The target is a bacterial manganese transport regulator.

Target sequence: MECERVGMHKNYLEENYLENIYMLSLEKEKVKHKDIMEKMKRAKSVVTKAIHILVEKRYLTYGEDKIVRLTDEGLHIAEKVYQKHVYLKELLLKVGIDTDTAEKEACDIEHVLSDDSFEKIKNYIKK

Starting minibinder sequence: GYFDDDDDDDFEDDLTDEEFERRFKQENLEQFMNAMKAMRRLFRLIIKDNGDEDNEEIADEIFRIMQAAFKKFMNN

Backbone model:
Amino acid sequence: MECERVGMHKNYLEENYLENIYMLSLEKEKVKHKDIMEKMKRAKSVVTKAIHILVEKRYLTYGEDKIVRLTDEGLHIAEKVYQKHVYLKELLLKVGIDTDTAEKEACDIEHVLSDDSFEKIKNYIKK
Amino acid sequence: GYFDDDDDDDFEDDLTDEEFERRFKQENLEQFMNAMKAMRRLFRLIIKDNGDEDNEEIADEIFRIMQAAFKKFMNN
């Protein structure tokens, strides 16, 4: 089995959902559909379909208790993206970019970097 | 779908599966384009901050990183 169908790339938007659900889970004991709508500022039907896709991919569970939970696989993805986010935001701040812009650009960049590329960037910056 | 009974009672059928998929793909493209712009900006600031001594070597590696990101996106 050579990966998730060699050449198949994870959807950036899916990573955004997983990361935001992870961040909500750090703040709230129970993450609900409405919490995701408010955090991501997306319509109810869009969030519902995104949750459905992620449940099909086994990154989330969403059962009768209406609580959105990360599976181990979803959590692993979310944690890795979140680590890139934190580092990239701090780097952007360090080079003089304002907080709001640094947050936005970190969110954009974190999804396009492979783990190897991210490590290379860290090594060149030495911080 | 699996979640339609409780969450979509007020707005079912506002968004077809085909329409959702089209928007989802467009958002991925926008995210990618924004990320490439942001990475170019970040790398220019890093090069400026480091001075001239390692600029060519850093620029070559940045170019490889940008190519890898593009390849990763296109293989979807």

All structures and effects described here come from comparing computed models, not from measurement.

## Step 1: F73->R + N76->P

The starting design is the first template, the sequence on which mutations are made and against which they are judged. F73->R + N76->P alters its C-terminal end, where F73 rests on target Y12 and N76 on target H9. Computed binding goes down, and the template is kept. The variant cannot be placed on the target with confidence, so its contacts offer no explanation and neither mutation can be singled out.

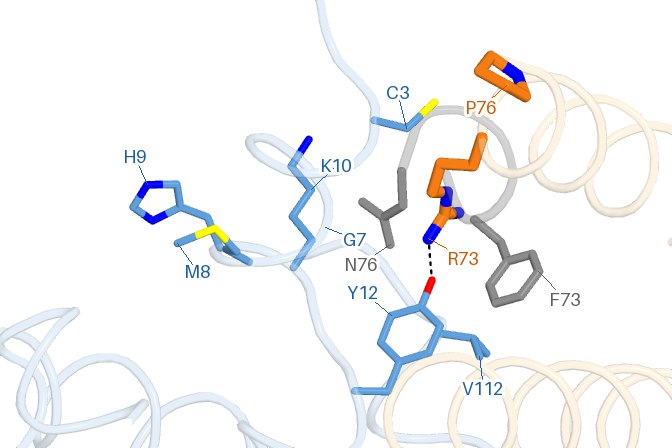
F73->R + N76->P with target H9 and Y12, showing old side chains in gray, new ones in orange and target residues in blue. In every panel, a dashed line is a polar contact in that particular model; some don't hold up in repeat predictions, and the text doesn't count them.

## Step 2: N34->R

N34->R replaces an asparagine in the binder's first helix that lies against target D108. The variant is expected to be a far stronger binder and becomes the template. R34 keeps the contact and adds a salt bridge to D108, and this pairing of opposite charges probably accounts for much of the gain. Elsewhere, binder Q31 settles against the same aspartate, and binder K72 forms a hydrogen bond to the backbone of target H111.

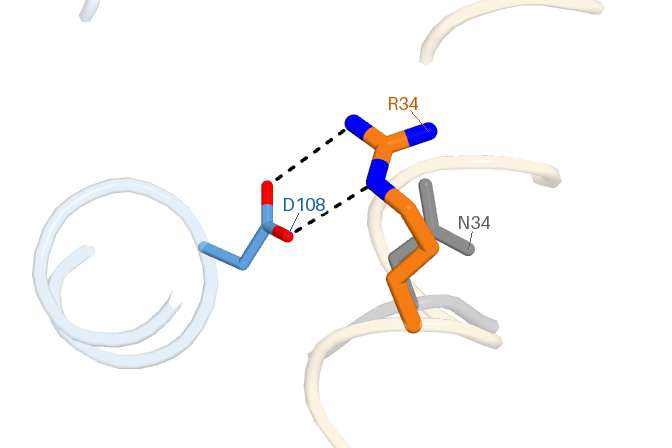
N34->R beside target D108.

## Step 3: L42->M + F43->L

L42->M + F43->L exchanges two hydrophobic residues of the first helix, where L42 touches target L91 and L92, and F43 touches target I121. The pair is predicted to be tolerated but brings no advantage, so the template stands. M42 meets target L88, L92 and I109, while L43 still reaches I121. This nonpolar patch appears to accept more than one shape of hydrophobic side chain.

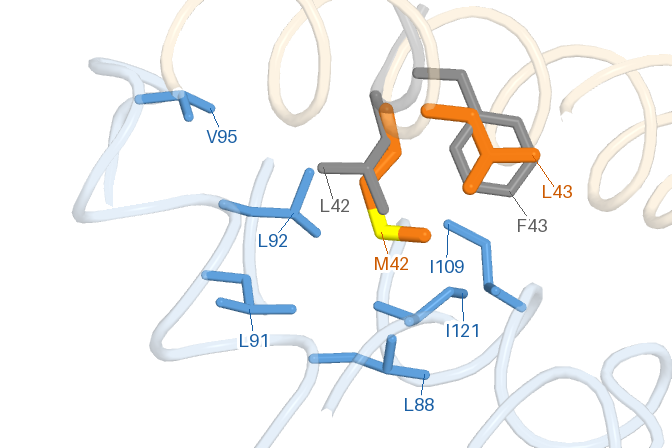
L42->M + F43->L among target L88, L91, L92, I109 and I121.

## Step 4: N28->A + A38->Y

N28->A + A38->Y shrinks one side chain and enlarges another. Binder N28 contacts target H9 and Y12 and hydrogen-bonds to the H9 backbone, while binder A38 faces target E105 and I109. Computed binding goes up, and both mutations are carried forward.

A28 gives up the hydrogen bond but keeps both neighbours, and Y38 adds target D108 to the contacts alanine made. Binder F24 and F32 also gain contact with target Y12 and V112, respectively. The tyrosine may cover more surface, or the alanine may let the helix sit closer; their contributions cannot be separated.

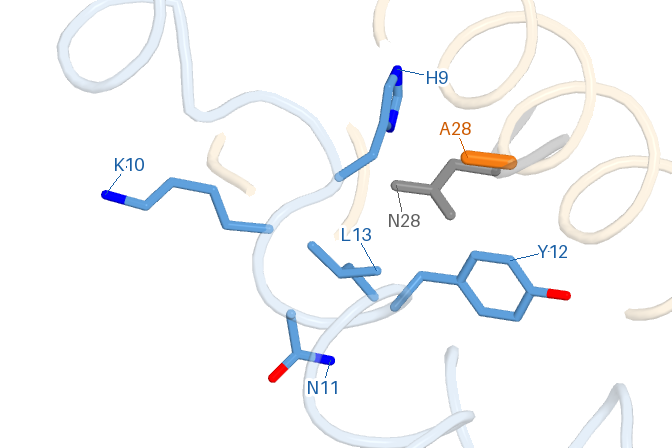
N28->A with the target segment from H9 to L13.

## Step 5: I65->D

In the binder's second helix, I65->D replaces an isoleucine lying against target S117 and I121. The mutation is predicted to be severely damaging and is discarded. D65 only grazes S117, the binder shifts, and contacts rearrange, with binder M39 leaving target V112. A likely cause is that a short, charged side chain, which prefers water, cannot stand in for nonpolar bulk here.

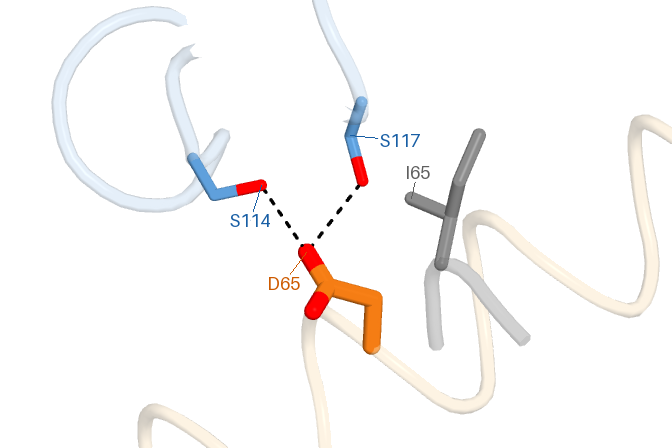
I65->D near target S114 and S117, with the old binder laid onto the new pose.

## Step 6: A69->V

A69->V adds two methyl groups to a second-helix alanine that touches target V112. Computed binding falls steeply, so alanine stays. V69 still meets V112, but binder I65 loses target S117, and binder K72 loses both its contact with target L113 and its hydrogen bond to target H111. The branched side chain plausibly props the helix away from the surface.

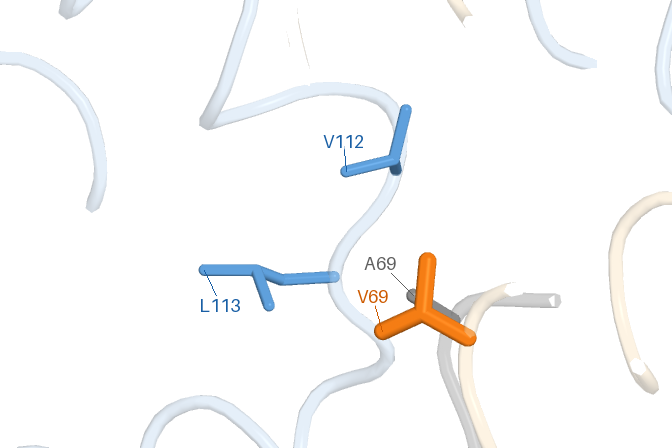
A69->V opposite target V112 and L113.

## Step 7: L15->H + E27->R

L15->H + E27->R changes two separate sites. L15, in a binder loop, contacts target S45 and V46 and makes a backbone hydrogen bond to target K49. Binder E27 lies against target Y12, hydrogen-bonds to it and forms a salt bridge with target R42. A much weaker binder is expected, and neither mutation is kept.

H15 finds no stable partner, and R27 places a positive charge close to that of R42. Both lost packing and repulsion could contribute, in unknown proportions.

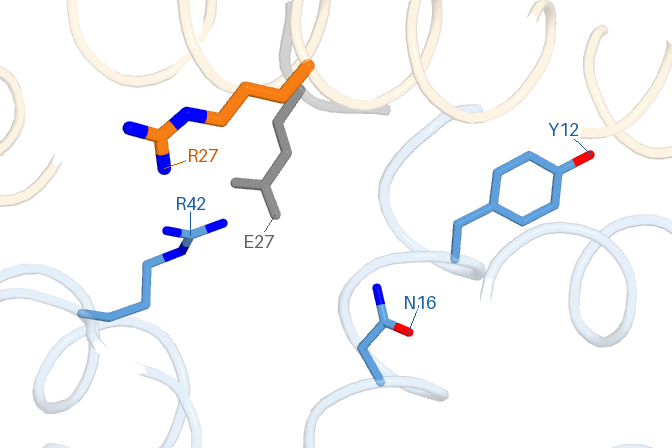
E27->R with target Y12, N16 and R42.

## Step 8: F73->M

F73->M substitutes a flexible chain for a binder ring that, in the current template, rests on target H9. Computed binding goes down sharply, and the template is unchanged. M73 touches target M8 instead. Although binder E21 gains a hydrogen bond to H9, binder M39, I65 and K72 lose interactions with target V112, S117 and H111, respectively. The ring may therefore help to seat the whole second helix.

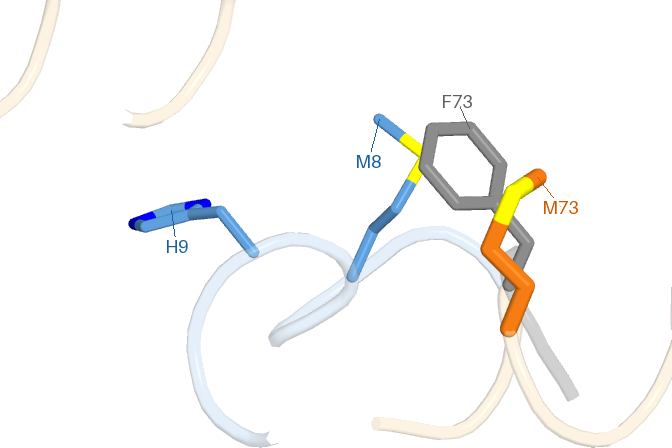
F73->M next to target M8 and H9.

## Step 9: D17->L

Near the start of the first helix, D17->L replaces an aspartate that forms a salt bridge with target K49. Computed binding is essentially unchanged, and the mutation is not adopted. L17 makes no lasting contact with the target, which suggests that the bridge is worth little, as is common for ion pairs exposed to water.

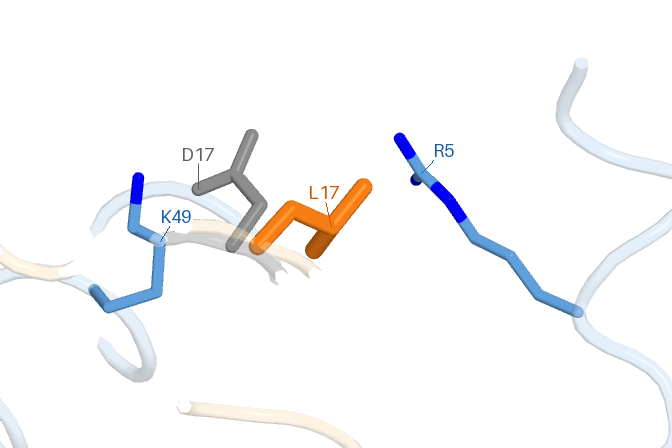
D17->L with target R5 and K49.

## Step 10: F24->N + A35->S

F24->N + A35->S makes two first-helix positions polar. F24 lies across target H9, Y12 and L13, and A35 sits against target D108 and V112. The combination is predicted to be damaging and is set aside. N24 retains H9 and L13 but loses Y12, whereas S35 keeps both neighbours and adds a hydrogen bond to the D108 backbone. That bond may not repay the lost packing or the cost of taking polar groups out of water, though either mutation could be responsible.

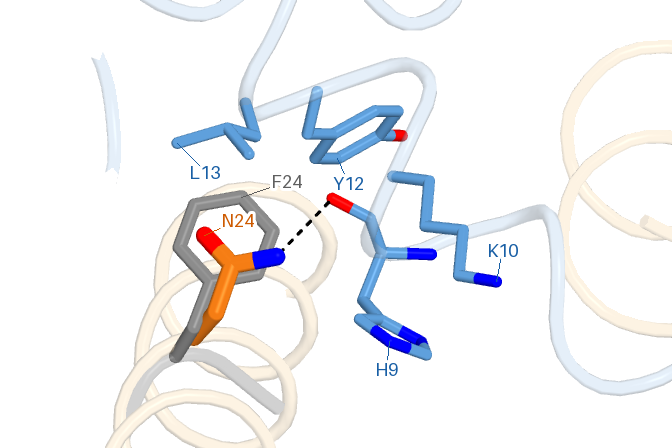
F24->N beside target H9, Y12 and L13.

## Step 11: I46->F

I46->F enlarges a residue late in the first helix that touches target L91. The variant is expected to be a weaker binder, so isoleucine remains. F46 keeps L91 and also reaches target I125, but binder K72 and N76 lose target S114 and H9, respectively. The local contacts do not explain the decline; perhaps fitting the ring disturbs the distant end of the binder.

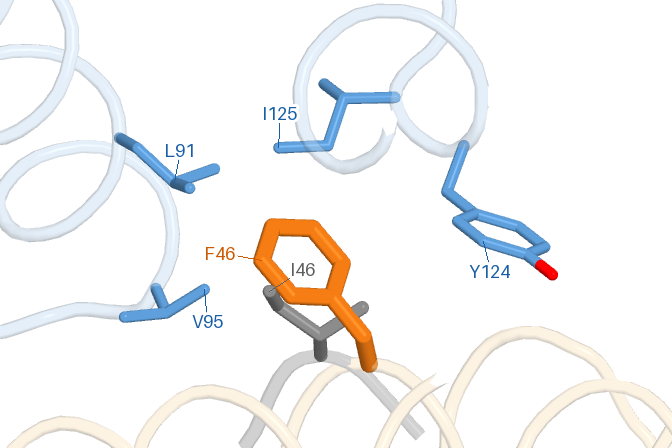
I46->F among target L91, V95, Y124 and I125.

## Step 12: D5->E + D17->W

D5->E + D17->W alters two binder aspartates: D5, a loop residue without a consistent target partner, and D17, which pairs with target K49. Computed binding stays about level, and the template is retained. E5 merely brushes target K32 and K34, while W17 spreads over target K49, H52 and I53. With aspartate, leucine and tryptophan faring alike, position 17 seems to matter little, even when it covers more surface.

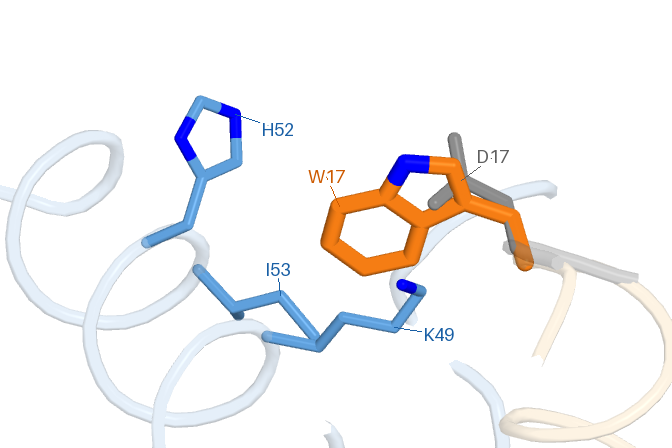
D17->W with target K49, H52 and I53.

## Step 13: A35->Y

A35->Y introduces an aromatic ring where the binder's alanine meets target D108 and V112. The predicted damage is large, and the mutation is rejected. No reliable arrangement of the complex emerges, so new contacts cannot be assigned. One reasonable inference is that the helix lies too close to the target here to admit tyrosine, although that residue fits one turn away at binder position 38.

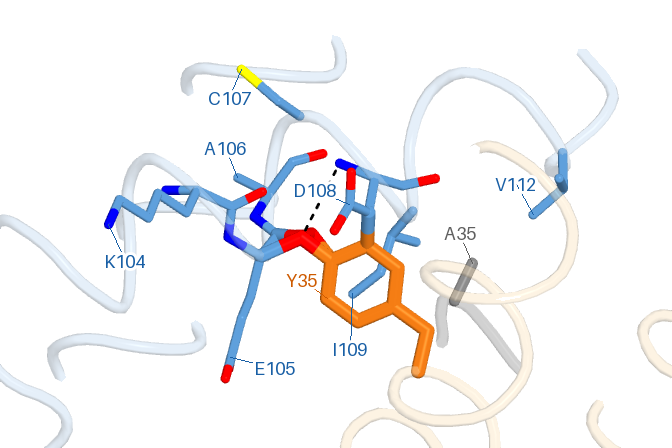
A35->Y with target E105, D108, I109 and V112.

## Step 14: F24->V

F24->V puts a smaller hydrophobic group in place of the binder ring that contacts target H9, Y12 and L13. The change is predicted to be tolerated, without benefit, and F24 stays in the template. V24 holds H9 and Y12 while releasing L13. Together with step 10, this hints that nonpolar contact with Y12 matters more than aromaticity, although the accompanying A35->S clouds the comparison.

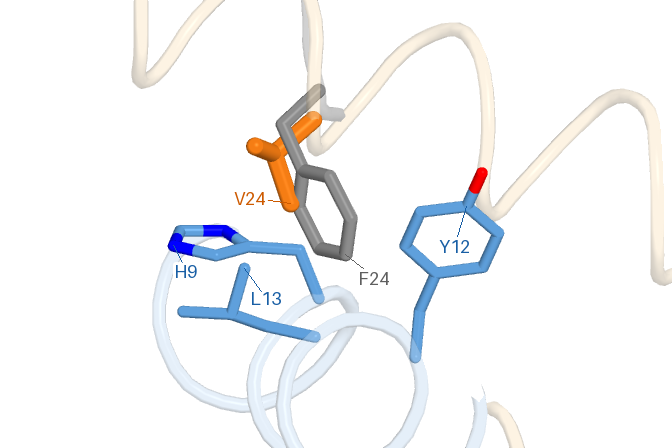
F24->V alongside target H9, Y12 and L13.

## Step 15: N50->L + I58->F

N50->L + I58->F changes residues on either side of the loop joining the binder's helices, neither of which has a persistent target contact in the template. The variant is expected to be a stronger binder and takes over as the template. L50 and F58 both lie against target Y124, and binder D52 hydrogen-bonds to it; farther away, binder Q31 gains a hydrogen bond to target N16. Enclosing the tyrosine probably explains the gain, which belongs to the pair jointly.

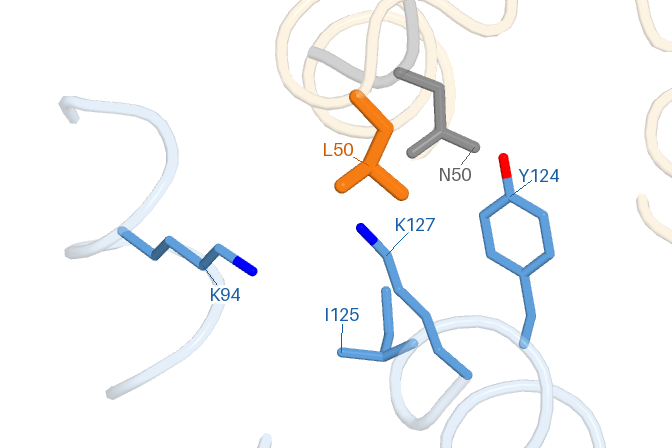
N50->L near target K94, Y124 and I125.

## Step 16: A35->I

A35->I places a branched hydrophobic side chain at the binder alanine facing target D108 and V112. Computed binding drops far below that of the template, which is kept. As with tyrosine, the binder's placement is too uncertain for contacts to be read. Two chemically different large residues behaving alike point to a lack of room.

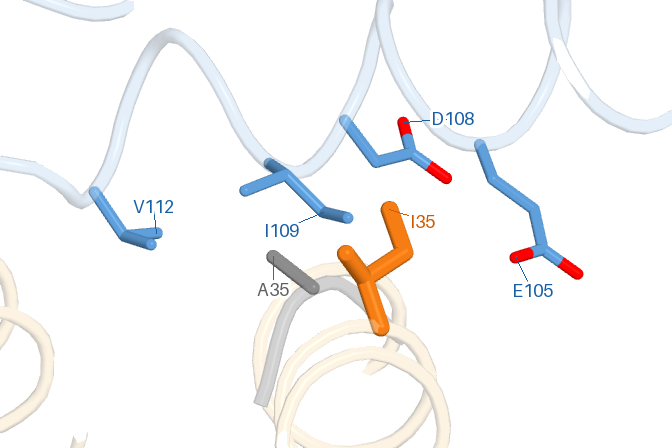
A35->I with target D108, I109 and V112, the variant laid onto the earlier design's pose.

## Step 17: A35->G + I65->D

A35->G + I65->D removes the binder methyl group that meets target D108 and V112, and replaces the isoleucine touching target S117. The pair is predicted to be highly damaging and is not retained. G35 scarcely reaches the target, while D65 forms a salt bridge with target K120 but also approaches the like charge of target D116. The binder shifts, and its M39 loses target V112 and L113. Since I65->D alone is very unfavorable in step 5, it may suffice to explain this result, leaving the effect of glycine unknown.

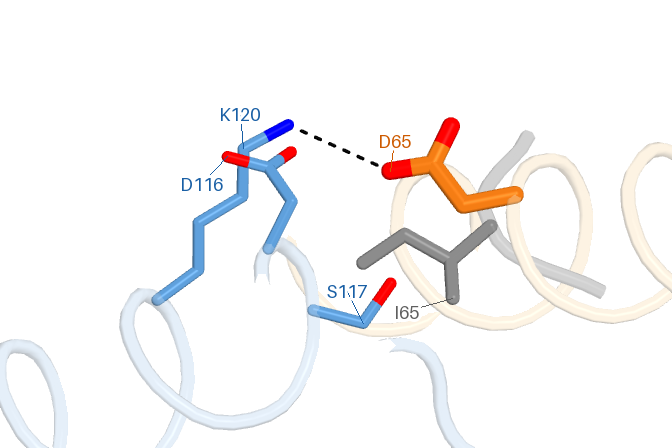
I65->D with target D116, S117 and K120, the old binder laid onto the new pose.

## The resulting design and the target's preferences

The best design is the template from step 15. It carries N28->A + N34->R + A38->Y + N50->L + I58->F, has a confidently modelled interface, and is expected to be a far stronger binder than the starting design.

Final sequence: GYFDDDDDDDFEDDLTDEEFERRFKQEALEQFMRAMKYMRRLFRLIIKDLGDEDNEEFADEIFRIMQAAFKKFMNN

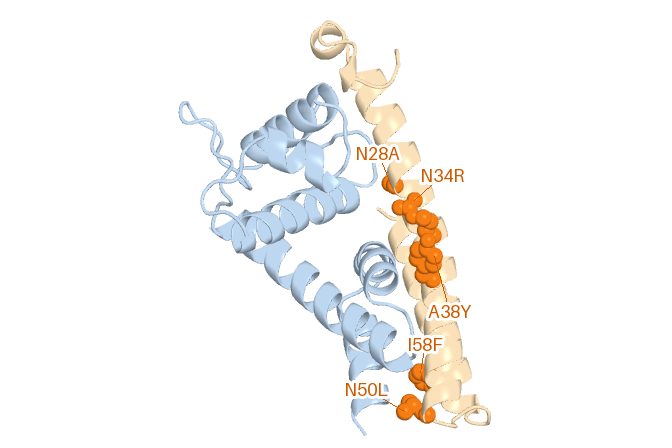
The final complex, with the target in pale blue, the binder in pale orange and side chains that differ from the start as orange spheres.

The predictions favor a first helix that complements the target's charges. Arginine at binder position 34, opposite target D108, has the clearest support. Binder R41 pairs with target E105 and binder E27 with target R42, although neither is tested alone. Alanine at 28 together with tyrosine at 38 is also favored, as are leucine at 50 and phenylalanine at 58 jointly flanking target Y124.

Much of the remaining modelled interface is nonpolar. Binder M39, L42, F43, L45 and I46 cover a hydrophobic surface that includes target L91, V95, I109 and I121, while binder L15 and F20 meet target V46. Hydrophobic alternatives are tolerated at binder position 24 and at 42 and 43 together, and position 17 is permissive. In contrast, binder I46, I65 and F73 are preferred over the replacements tried, and positions 35 and 69, both facing target V112, are best left as alanine.

The predictions argue against added bulk at binder positions 35, 46 and 69 and against a negative charge at 65. Less directly, through paired mutations, they also caution against a positive charge at 27 and polar side chains at 15, 24 and 35.